# Side-chain edits at a nanobody interface with a bacterial YcgL domain

Target, the YcgL domain-containing protein AXW15_07315: MKICSVYLSSRKDEMYLYVDKRDKLSKVPEALLEMFGAAKLVMDIPLTAKRKLARVDVDKVVAGLEEKGYYLQMPPPKDDYMLDLHKDRPESGVR

Starting nanobody: QVQLVESGGGMVQPGGSLRLSCAASGFKVEFITSSWVRRAPGKGPEWVSTIRPLSGTTSYADSVKGRFTISRDNAKNTLYLQMNSLKPEDTALYYCTASPGRVSYGNVEGYGYWGQGTQVTVSS

The two are predicted to dock like this:
């Protein structure tokens, strides 16, 4: 699998659902889809094997897709929109 | 092709105002979490403000609350940051970014889009 589709929930703001593009929503539990509401396609993301320095969120997406066929991303806590790169990975001279 | 282009930066005296624009193409800003992030000289990235896709509600860092306003024009597919009562500590390179959820900086990204940044300098 190389392409992940990202959908926005029509019922829960900033709730995003990641799926394999080939599956669309077919592997998502029915109860989750009822809570999620109409799904709005936001983007397709190529997931490549060469991402050796994958960020924490990328690893969670890949793991979810491999284990369950989807990954549900909950909205962040209020006013907590910055990923702390120092906690996830030391910067190693990228720019 | 996807692009975010910031503009509206410049030099301004303390107490002044600037309005930053971020023109997006290749995707719709109204369907994705959109944010402003700034990087001051010698400092790491600092989240400034976010506007949410569904509700259009906004959030601000404490350092800019009451002075900055994020907004979005869906017809023009453009994000804005109105900056009032500017202080020397607001001097930074300002980026707009669009990604599902949290913002990331300085790394290879598979999920979101970043502009090149626009410089804001506040000095007398």
């Amino acid at each position: 699998m190389k392409i992940c589709s990202v959908y926005l929930s029509s019922r829960k703001d900033e709730m995003y659902l990641y799926v394999d593009k080939r599956d669309k929503l077919s592997k998502v539990p029915e109860a989750l889809l009822e809570m999620f509401g109409a799904a709005k396609l936001v983007m397709d993301i190529p997931l490549t094997a060469k991402r050796k320095l994958a960020r924490v969120d990328v690893d969670k997406v890949v793991a979810g897709l491999e284990e369950k066929g989807y990954y549900l991303q909950m909205p962040p806590p209020k006013d907590d929109y910055m990923l702390d790169l120092h906690k996830d990975r030391p910067e190693s001279g990228v720019r | 092709q996807v692009q975010l282009v910031e503009s509206g930066g410049g030099m301004v005296q303390p107490g002044g105002s600037l309005r930053l624009s971020c023109a997006a193409s290749g995707f719709k800003v109204e369907f994705i979490t959109s944010s402003w992030v700034r990087r001051a000289p010698g400092k790491g990235p600092e989240w400034v403000s976010t506007i949410r896709p569904l509700s259009g509600t906004t959030s601000y860092a404490d350092s800019v609350k009451g002075r900055f306003t994020i907004s979005r024009d869906n017809a023009k597919n453009t994000l804005y940051l109105q900056m009032n009562s500017l202080k020397p500590e607001d001097t930074a390179l300002y980026y707009c970014t669009a990604s599902p959820g949290r913002v990331s900086y300085g790394n290879v990204e598979g999920y979101g889009y970043w502009g090149q940044g626009t410089q804001v300098t506040v000095s007398s």

The site includes a largely hydrophobic face on the target's strands (Val6, Leu8, Tyr16, Val42, Met43) and an acidic loop carrying Asp13 and Glu14. The binder engages it mainly through its three loops, CDR1 to CDR3. Numbering is sequential along each chain and follows no antibody scheme. All structures and outcomes here are computed predictions, untested by experiment.

## Contacts around the strand face

The first candidate changes threonine 33 to serine in CDR1 and arginine 102 to alanine in CDR3; the predicted effect is negligible. Ser33 keeps a hydrogen bond to target Glu14 but loses those to Tyr16. Ala102 gives up a salt bridge with target Asp80 and rests against Pro76. New packing on target Leu8 and Met43 may compensate. The starting design remains the running best.

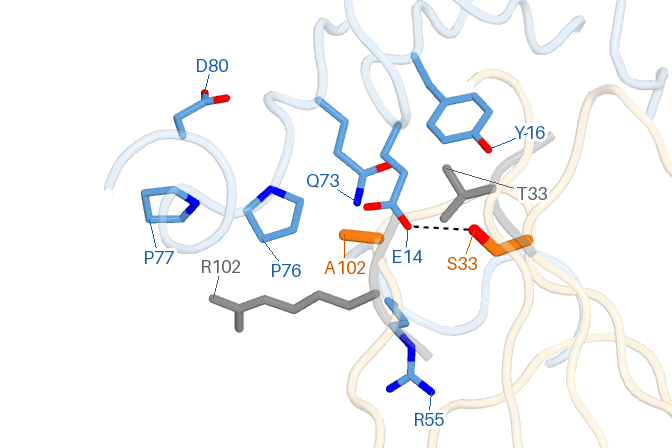
Threonine 33 to serine and arginine 102 to alanine, with old side chains gray, new ones orange, and target residues including Glu14, Tyr16 and Asp80 blue. Here and below, any dashes link polar atoms that lie close in one sampled model; the text goes by what most predictions agree on, which may be fewer bonds.

With proline 53 to alanine in CDR2, plus tyrosine 111 to alanine and tyrosine 113 to glutamate in CDR3, predicted affinity is lower. The candidate cannot be placed reliably. The original residues cover target Leu8, Ile45 and Met43, among others, so lost hydrophobic packing is a plausible cause, though no single edit can be blamed.

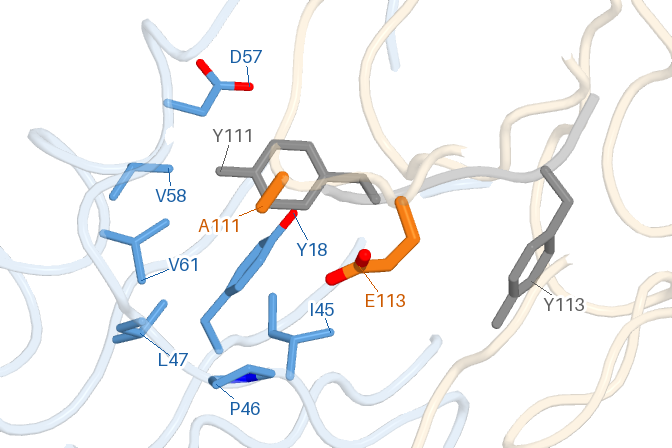
Tyrosine 111 to alanine and tyrosine 113 to glutamate, with target Tyr18, Ile45 and Val58.

Consider glutamate 109 to glutamine in CDR3. Modelled affinity is neither raised nor lowered. A backbone hydrogen bond to target Arg51 gives way to packing on Leu53, suggesting that the negative charge is dispensable.

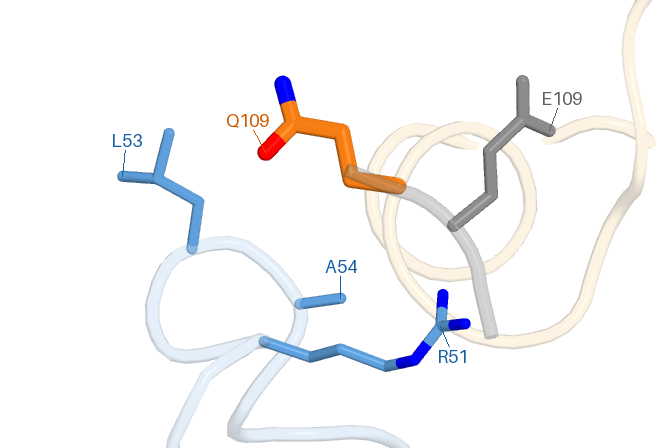
Glutamate 109 to glutamine beside target Arg51, Leu53 and Ala54.

Changing isoleucine 32 to leucine in CDR1 is predicted to be inconsequential. Leucine reaches target Tyr16 and Met43 as well as Val42, but binder Thr33 loses its hydrogen bonds to target Tyr16, perhaps cancelling the gain.

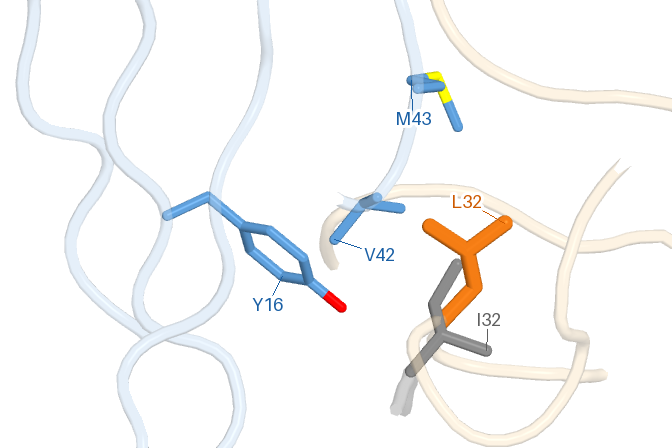
Isoleucine 32 to leucine beside target Tyr16, Val42 and Met43.

## The acidic loop and its surroundings

For threonine 33 to arginine with arginine 102 to glycine, computed affinity is similar to that of the running best. Arg33 forms a salt bridge with target Glu14, while Gly102 forfeits the one with target Asp80. The exchange may be roughly even.

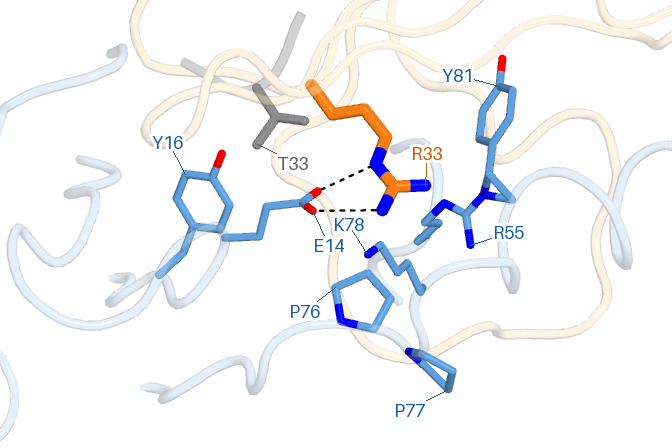
Threonine 33 to arginine near target Glu14, Tyr16 and Tyr81.

Consider serine 55 to lysine in CDR2. Expected affinity is lowered. Serine hydrogen-bonds to target Asp13 through both backbone and side chain. Lysine might seem suited to an acidic partner, but no dependable complex emerges, and the contacts do not explain the decline.

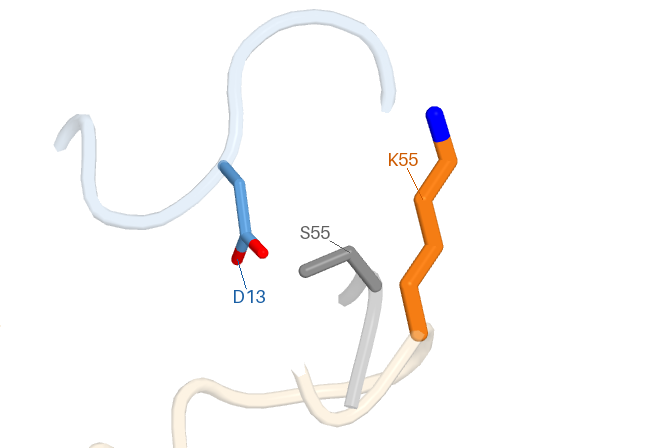
Serine 55 to lysine, overlaid on the earlier pose beside target Asp13.

Combining arginine 52 to proline and serine 55 to leucine in CDR2 with serine 104 to isoleucine in CDR3 is predicted to be strongly detrimental. The binding geometry is uncertain. Proline cannot reproduce the salt bridge from binder Arg52 to target Glu14 and may distort CDR2, although its effect is not isolated.

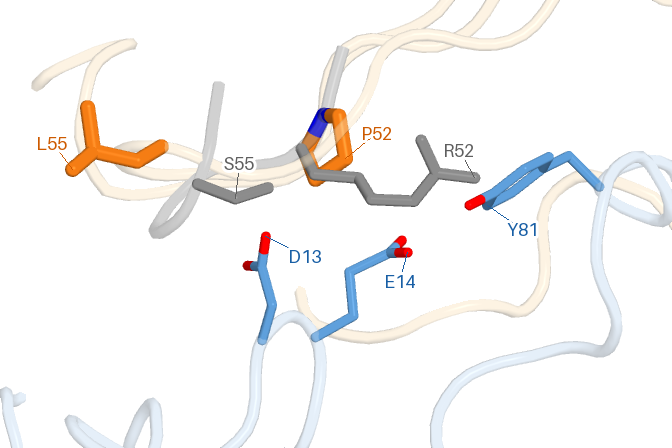
Arginine 52 to proline and serine 55 to leucine, overlaid on the earlier pose with target Asp13, Glu14 and Tyr81.

With threonine 33 to arginine alone, predicted affinity is similar. The salt bridge to target Glu14 appears again, but binder Pro100 loses its packing on target Val6 and Met43, which may offset it.

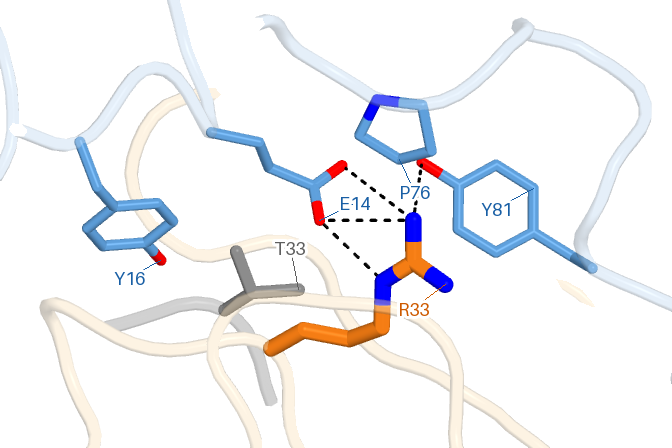
Threonine 33 to arginine among target Glu14, Tyr16, Pro76 and Tyr81.

Consider proline 53 to tyrosine together with tyrosine 105 to arginine in CDR3. Modelled affinity is sharply lowered, and no reliable pose is found. Binder Pro53 fits against target Leu8 and Glu14, whereas binder Tyr105 only grazes target Leu85. Crowding at position 53 is therefore plausible, but either edit could be responsible.

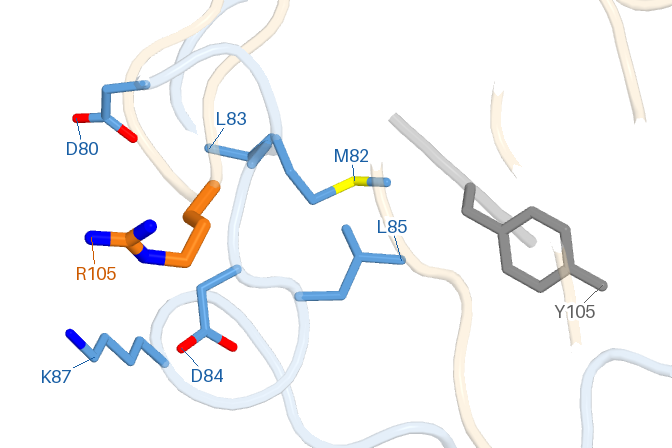
Tyrosine 105 to arginine, overlaid on the earlier pose near target Asp80, Asp84 and Leu85.

## CDR3 and CDR1 around target Tyr16

Changing serine 99 to threonine and proline 100 to phenylalanine in CDR3 is predicted to be beneficial. Phe100 retains the backbone hydrogen bond to target Gln73 and the packing on Val6, Tyr16 and Met43, while exchanging Tyr18 for Val42. Thr99 merely brushes target Tyr16. The pose shifts, bringing binder Val2 and Phe27 onto target Met43. An aromatic ring may cover this hydrophobic face more fully, though the edits are not separated. Both enter the new running best.

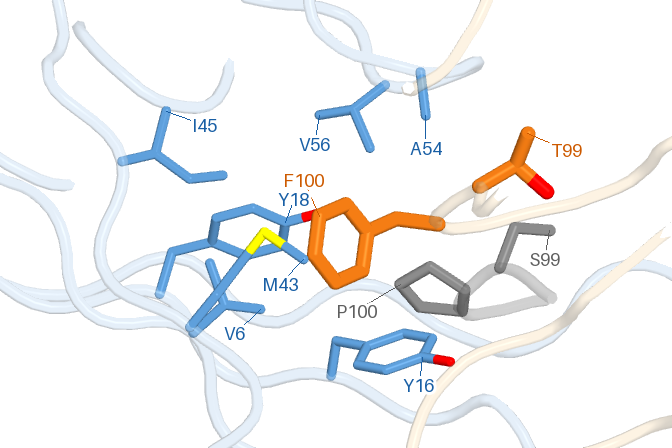
Serine 99 to threonine and proline 100 to phenylalanine, with target Val6, Tyr16 and Met43.

For phenylalanine 31 to tyrosine in CDR1 with phenylalanine 100 back to proline, computed affinity is lower. Position 31 loses target Leu8 and Val42, and position 100 loses target Val42 and Met43. Thinner coverage of the strands probably accounts for the decline, which occurs despite binder Thr99.

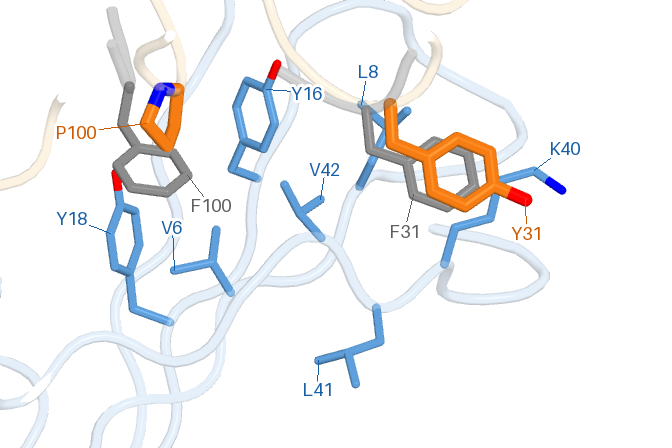
Phenylalanine 31 to tyrosine and phenylalanine 100 to proline, with target Val6, Leu8, Tyr16 and Val42.

Consider phenylalanine 31 to tyrosine and isoleucine 32 to leucine, together with glycine 112 to alanine in CDR3. Predicted affinity is raised. Tyr31 keeps target Leu8, Lys40 and Val42, adding Leu41 and a backbone hydrogen bond to Tyr16. Leu32 also meets target Tyr16, while binder Ala112 stays peripheral. Neither CDR1 edit appeared in an improved candidate before, so the gain may depend on their combination, on binder Phe100 or on the alanine. All three edits are carried forward.

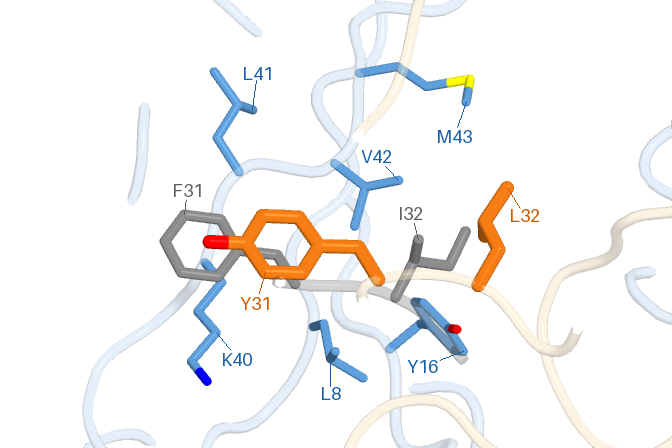
Phenylalanine 31 to tyrosine and isoleucine 32 to leucine, with target Leu8, Tyr16, Leu41 and Val42.

## Along CDR3 and CDR2

Changing arginine 102 to glycine is predicted to be beneficial, and this candidate becomes the running best. The backbone hydrogen bond to target Glu14 survives, while a salt bridge with Asp84 and packing on Pro76 and Asp80 disappear. Binder Gly101 gains a backbone hydrogen bond to target Arg55, suggesting that flexibility lets the loop settle. The same edit brought no gain alongside binder Arg33, so its value seems to depend on context.

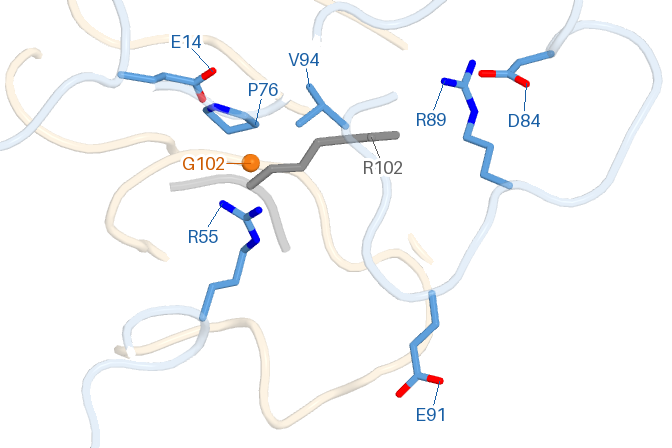
Arginine 102 to glycine among target Glu14, Arg55, Pro76 and Asp84.

With tyrosine 113 to leucine, expected affinity is much lower. The side chain leaves target Met43 for Leu53, and added packing by binder Trp47 and Phe100 does not make up the difference. Aromatic rings pair well with methionine, which may explain this loss and is consistent with the earlier candidate carrying glutamate here.

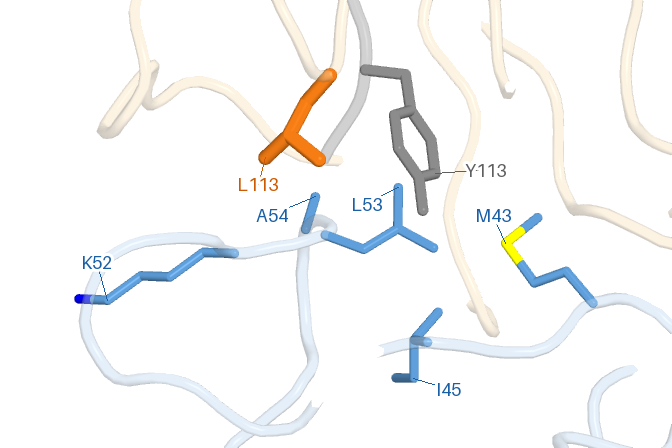
Tyrosine 113 to leucine near target Met43, Ile45 and Leu53.

Consider serine 59 to asparagine in CDR2, glycine 102 to tyrosine and tyrosine 105 to phenylalanine. Computed affinity is lowered. The new residues make contacts around target Asp84 and Leu85, but position 105 leaves target Arg89, Pro90 and Arg95, and binder Gly101 loses its bond to target Arg55. These losses may outweigh the gains; the individual contributions are unresolved.

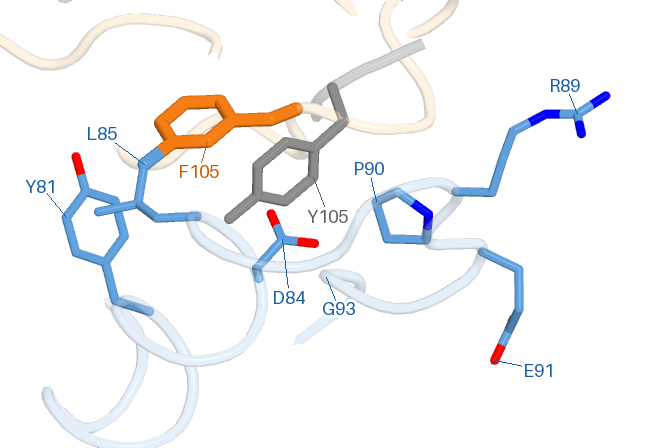
Tyrosine 105 to phenylalanine, with target Tyr81, Asp84, Leu85, Arg89 and Pro90.

Changing serine 55 to leucine alone is predicted to be inconsequential, so the running best stands. Leucine keeps the backbone hydrogen bond to target Asp13 and replaces the side-chain bond with packing. The hydroxyl thus appears dispensable, and this edit alone is unlikely to explain the earlier large decline.

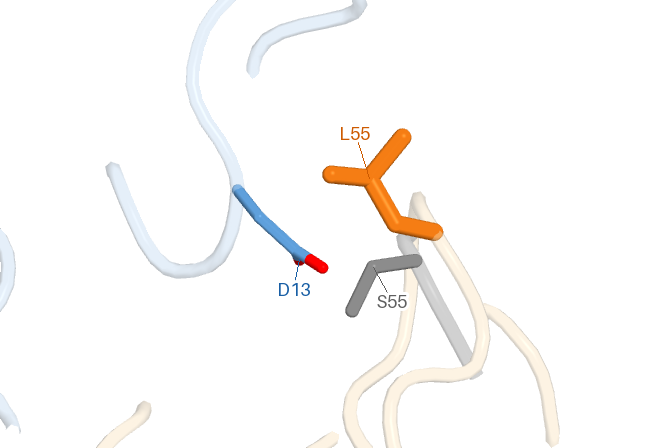
Serine 55 to leucine beside target Asp13.

## The whole interface

The best design overall: QVQLVESGGGMVQPGGSLRLSCAASGFKVEYLTSSWVRRAPGKGPEWVSTIRPLSGTTSYADSVKGRFTISRDNAKNTLYLQMNSLKPEDTALYYCTATFGGVSYGNVEGYAYWGQGTQVTVSS

It differs from the start by Tyr31, Leu32, Thr99, Phe100, Gly102 and Ala112. Its predicted binding is far better, and its interface is modelled with confidence.

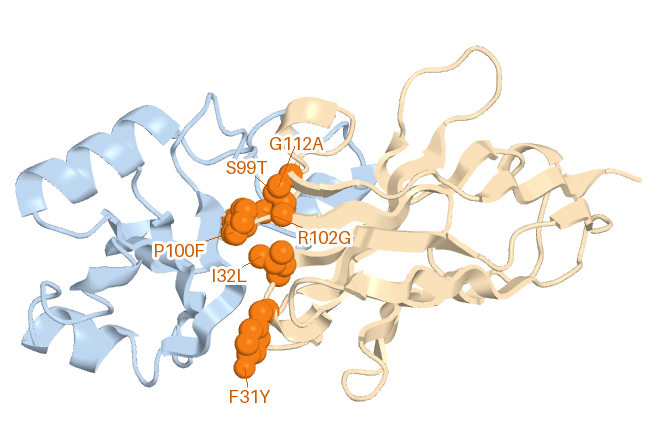
The final complex, with the target pale blue, the binder pale orange and side chains that differ from the start as orange spheres.

The predictions favor broad hydrophobic coverage of the target's strands. This comes from aromatic binder residues at 31 and 100, an aliphatic residue at 32, and Tyr113 joining Val2 and Phe27 against target Met43. At the acidic loop, they favor keeping binder Arg52 paired with target Glu14, a compact proline at 53, and backbone hydrogen bonds from 54 and 55 to target Asp13. With the strand face covered, they favor glycine at binder position 102, while binder Tyr105 lies against the target's C-terminal segment.

Extra positive charge facing the acidic loop brings no predicted benefit: arginine at 33 is neutral and lysine at 55 is unfavorable. The clearest edit to avoid is tyrosine 113 to leucine. Replacing binder Arg52 or Pro53 also looks risky, although that evidence comes only from combined edits.